Student: What is the target, and where does the binder sit?

Tutor: It is a response regulator from Gammaproteobacteria, possibly just one domain. A 72-residue minibinder lies against a mostly helical site mixing hydrophobic and charged side chains. All structures and binding effects here are computed, with none tested experimentally.

Student: The target sequence is: MTKTPKRLRTDQILIKLLHDHSKVPFSNTSIRDRYLLALSEAERPDPSQLRKHIYKELLRLESANVIERYAGTTGRGCKFIFRSEHDDVSLEGKPSPFEMESERSESSMDVETQRALKDELSNRKVELVASIGEAEEYQRLNNKYPALRSVVKTQYFESRERSTKLLGQLRAVESILISIGSPT

The starting binder is: QPFSFVDFKEELLDETDSVELLTILVDVFNESKDRAIENGQPVEGIDSLIEKAEEKIEAIEEEEEEEEEEDD

So edits refer to the binder, and residues numbered above 72 are the target's. We begin with F8Y/L21P, where F8 touches R160 and S163, and L21 touches L170. Does this make a weaker binder?

Tutor: Yes, it is predicted to be weaker. No reliable pose emerges. Proline may disrupt the binder's second helix, but the edits aren't separated.

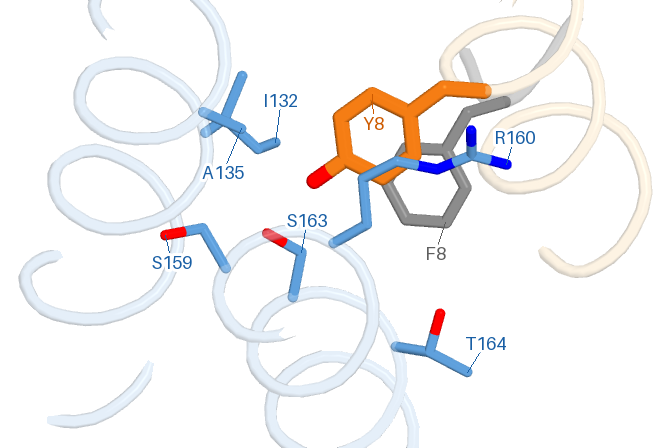
F8Y overlaid on the earlier pose near R160 and S163, with the old side chain gray, the new orange and target residues blue. In every panel, a dashed line is a polar contact in that particular model; only those that persist from model to model count as bonds in the text.

Student: How is binding affected by N39Y/Q41E? N39 grazes R140, and loop residue Q41 has no lasting contact.

Tutor: Positively, in the prediction, making this the current lead. Y39, in the second helix, rests against R140, while E41 brushes it. A ring and a negative charge both suit arginine, so either could help.

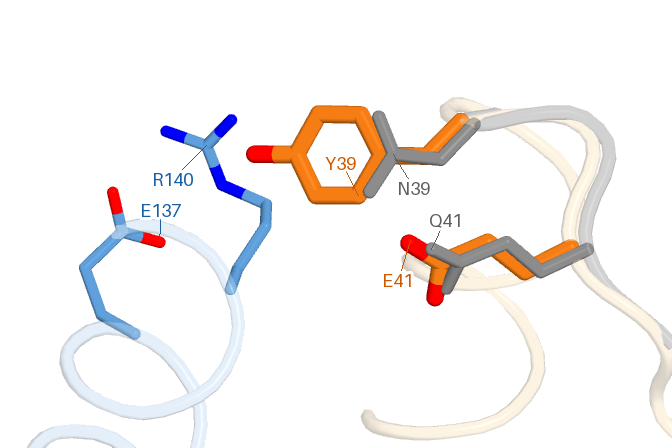
N39Y/Q41E near target E137 and R140.

Student: What does F8W/E20S do to the thermodynamic favourability of binding? F8 meets R160 and S163, and E20 forms a salt bridge with K125.

Tutor: It is computed to go up, and both edits stay. The pose shifts, W8 adds I132 and A135, S20 skims E174 and T184, and binder E15 and L21 reach L167. The larger ring may fill the site better, though E20S could contribute.

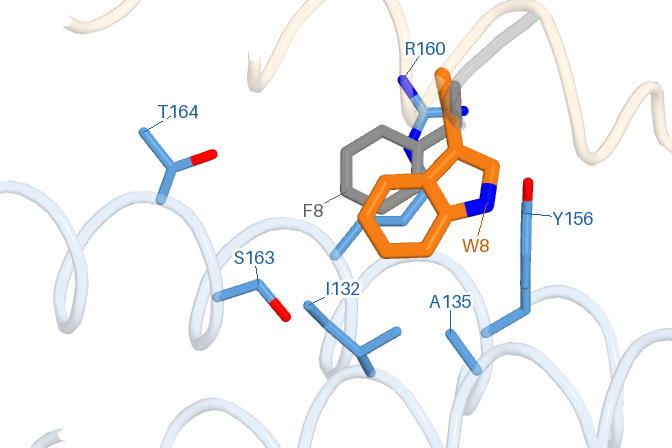
F8W among target I132, A135, R160 and S163.

Student: Where does K9Y stand against the current lead? K9, in the first helix, makes a salt bridge with E136.

Tutor: Behind it in predicted binding. Y9 touches I132 and hydrogen-bonds to E136 in a shifted pose, which probably cannot replace the charge pairing.

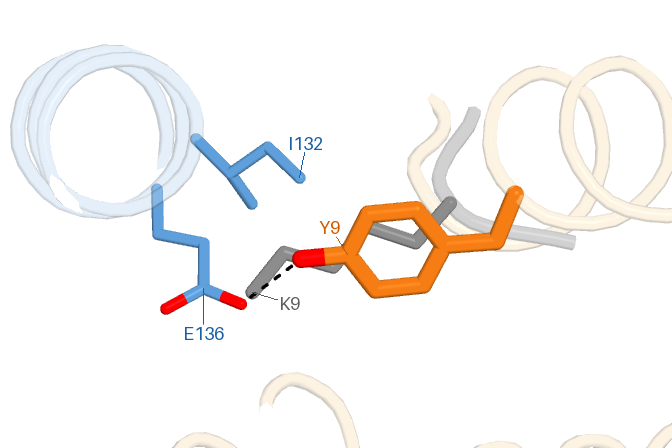
K9Y beside target I132 and E136.

Student: Should T16W/L21E go into affinity maturation? Loop residue T16 touches L167, and L21 lies against L167, L170, R171 and E174.

Tutor: No, it seems to undermine modelled binding. W16 still touches L167, while E21 pairs with R171 but loses its other partners. Giving up hydrophobic packing is a plausible cost.

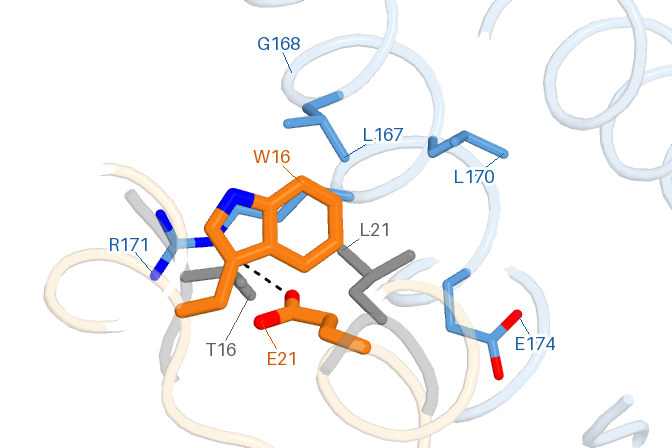
T16W/L21E near target L167, L170 and R171.

Student: I'm deciding whether to order W8V/L21I. W8 covers I132, A135, R160 and S163, and L21 sits as before. Better or worse?

Tutor: Worse, as expected binding drops. The binder shifts, leaving V8 on Y156 and R160, and I21 on R171 alone. These beta-branched residues may fit less well, and both are less suited to helices.

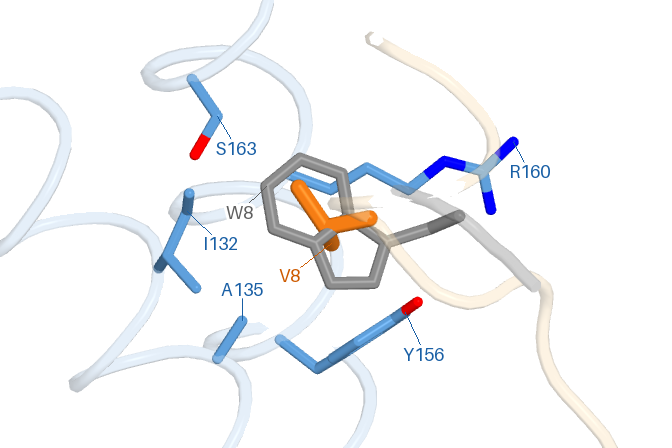
W8V near target I132, Y156 and R160.

Student: Does L25M/I57L/E70L weaken binding? L25, in the second helix, grazes L128 and I132, while I57 and E70 have no regular target partner.

Tutor: Yes, according to the prediction. M25 only brushes L128, and L57 and L70 remain unengaged. Binder F3, L12 and E15 lose packing, so the effect may be indirect.

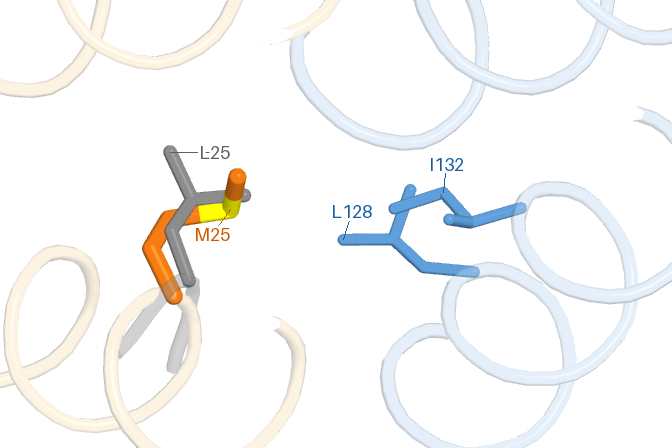
L25M beside target L128 and I132.

Student: How is binding affected by I57D/E68Y? Both sit in the third helix, without persistent target contact.

Tutor: Negatively, as modelled. Neither replacement engages the target, so direct contacts don't explain it. Binder E15 and L21 lose L167, perhaps because aspartate unsettles the binder's fold.

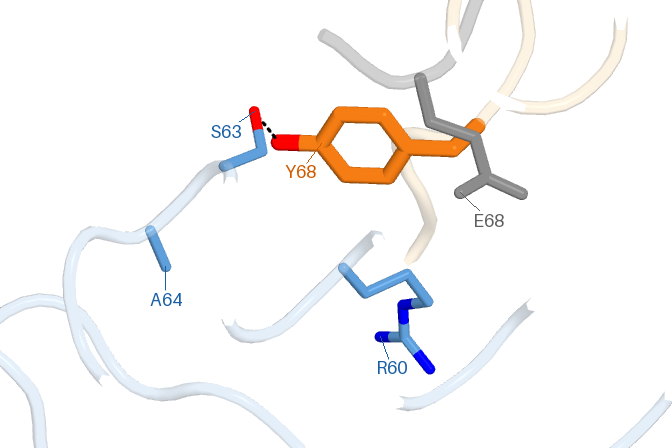
E68Y with target R60, S63 and A64.

Student: How does F5M affect the favourability of binding? F5, in the first helix, presses against E136 and Q139.

Tutor: It rises in the prediction, so M5 joins the current lead. It keeps those partners and adds A135 and Y156. A flexible chain probably fits this hollow better than a rigid ring.

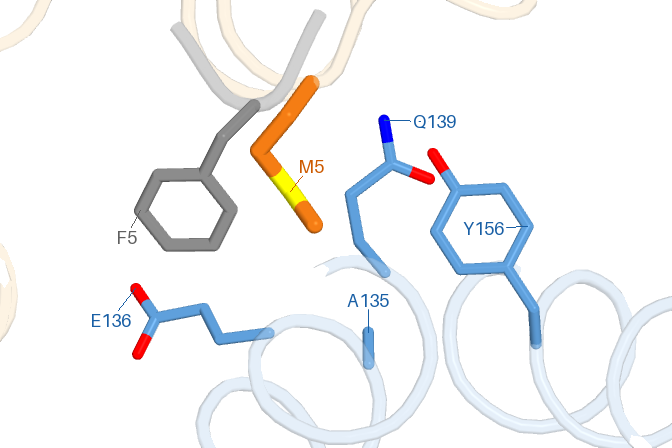
F5M among target A135, E136, Q139 and Y156.

Student: Where does F3I/S4D/E15A stand? In the opening loop, F3 touches F157 and S4 skims Y156 and R160, while E15's backbone hydrogen-bonds to R171.

Tutor: Ahead in computed binding, and all three carry forward. In a shifted pose, I3 nestles against Q139, N142, K153 and Y156, with backbone hydrogen bonds to Q139 and N143. D4 makes only glancing contact, and A15 keeps the R171 bond. W8 trades I132 and A135 for a hydrogen bond to T164. Anchoring the loop may explain the gain, but no edit is isolated.

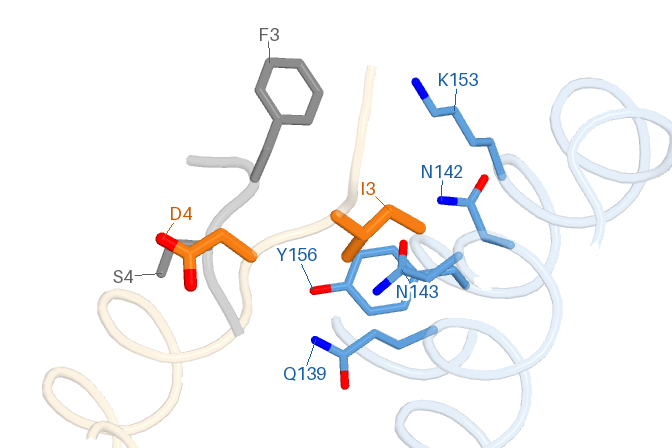
F3I/S4D near target Q139, N143, K153 and Y156.

Student: Should M5F/W8F go into affinity maturation? M5 contacts A135, E136, Q139 and Y156, and W8 meets R160, S163 and T164.

Tutor: No, predicted binding suffers greatly. F5 keeps the same partners, while F8 retains R160 and S163 but cannot hydrogen-bond to T164. That loss may matter, as may the fit at position 5.

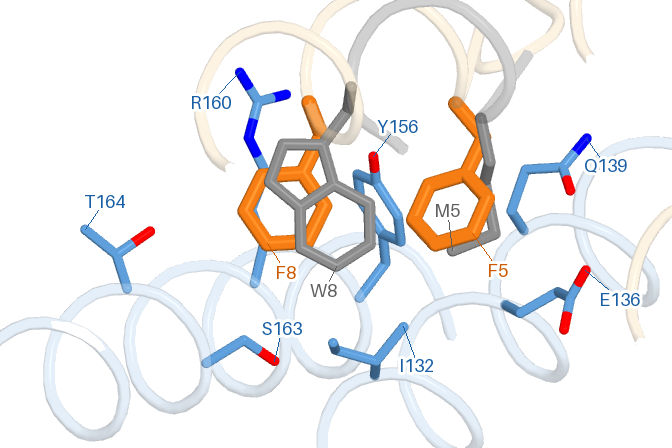
M5F/W8F near target Q139, Y156, R160 and T164.

Student: What if I order M5F alone, replacing that same methionine between A135, E136, Q139 and Y156? Better or worse?

Tutor: Far worse, with expected binding dropping sharply. F5 holds only Q139 and Y156, the pose moves, and W8 loses its T164 bond. The ring seems to fit poorly even with tryptophan retained.

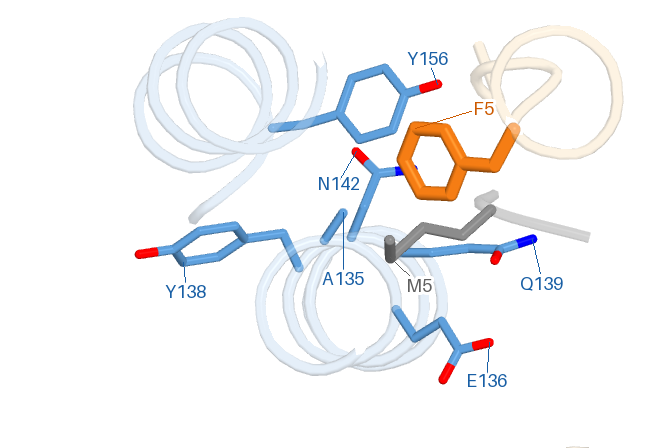
M5F among target A135, E136, Q139 and Y156.

Student: Does M5F/V6P make a weaker binder? M5 sits as before, and neighbouring V6 has no consistent target contact.

Tutor: Yes, weaker in the model. F5 moves toward Y138, N142, V152 and K153, and P6's backbone bonds to Y156 and R160. However, I3 loses Q139 and N142, so the new contacts apparently displace useful ones.

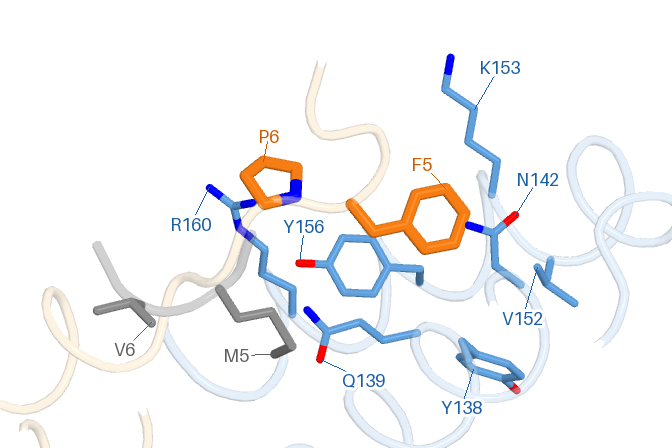
M5F/V6P near target Y138, Q139, Y156 and R160.

Student: How does binding respond to M5Y/E69D? M5 again starts against A135, E136, Q139 and Y156, and E69, in the tail, has no stable partner.

Tutor: Negatively, by prediction. Y5 hydrogen-bonds to E136 but loses A135 and Y156, W8 loses T164, and D69 stays unengaged. This round also suggests that rings suit position 5 poorly.

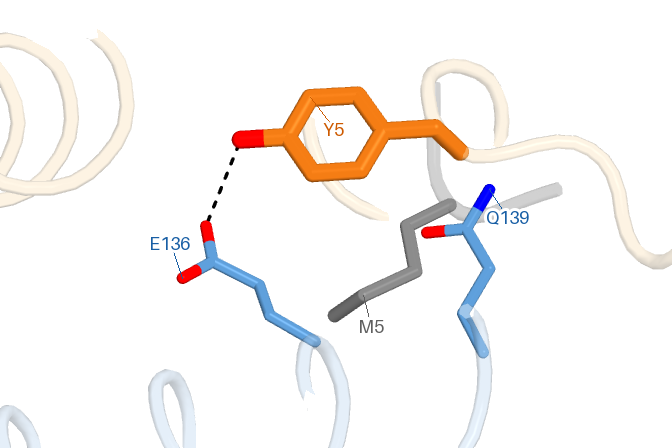
M5Y beside target E136 and Q139.

Student: And the favourability of binding with K9V/E69G? K9 pairs with E136, while E69 holds nothing steadily.

Tutor: It is computed to go down. Neither new residue holds the target, and I3 loses its backbone bond to Q139 as the pose shifts. As with K9Y, the missing salt bridge is the likely cost.

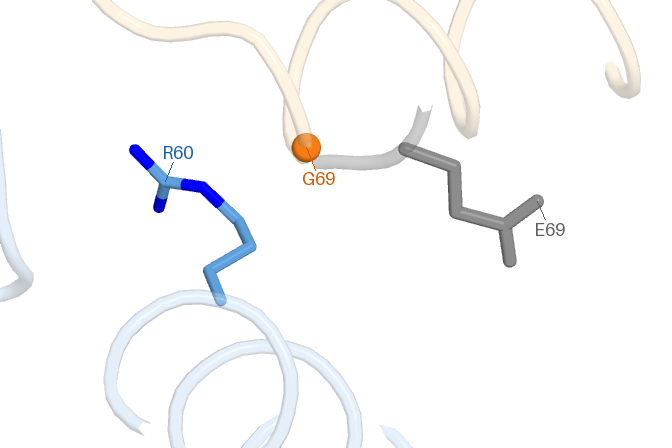
E69G with target R60.

Student: Which design is best overall?

Tutor: The lead from round ten, carrying F3I/S4D/F5M/F8W/E15A/E20S/N39Y/Q41E. It is predicted to bind far better than the start, with a confidently modelled interface.

Its sequence is: QPIDMVDWKEELLDATDSVSLLTILVDVFNESKDRAIEYGEPVEGIDSLIEKAEEKIEAIEEEEEEEEEEDD

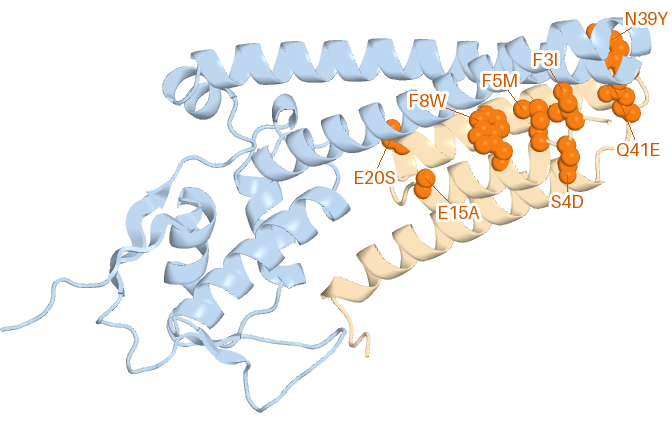
The final complex, with the target pale blue, the binder pale orange and side chains changed from the start as orange spheres.

Student: So what does this target want from a binder?

Tutor: The predictions favor an anchored loop with aliphatic I3 near Q139, flexible M5 between A135 and Y156, a large hydrogen-bonding ring at W8, and positive K9 against E136. Hydrophobic L12, L21 and V28 cover L167, L170, V129 and I132, while polar S32 and R35 engage E136 and aromatic Y39 meets R140.

Only positions 5 and 9 are probed by single edits, and they argue for avoiding rings at 5 and keeping the charge at 9. Combined edits suggest, less firmly, avoiding smaller residues at 8 and replacements for L21 or I57.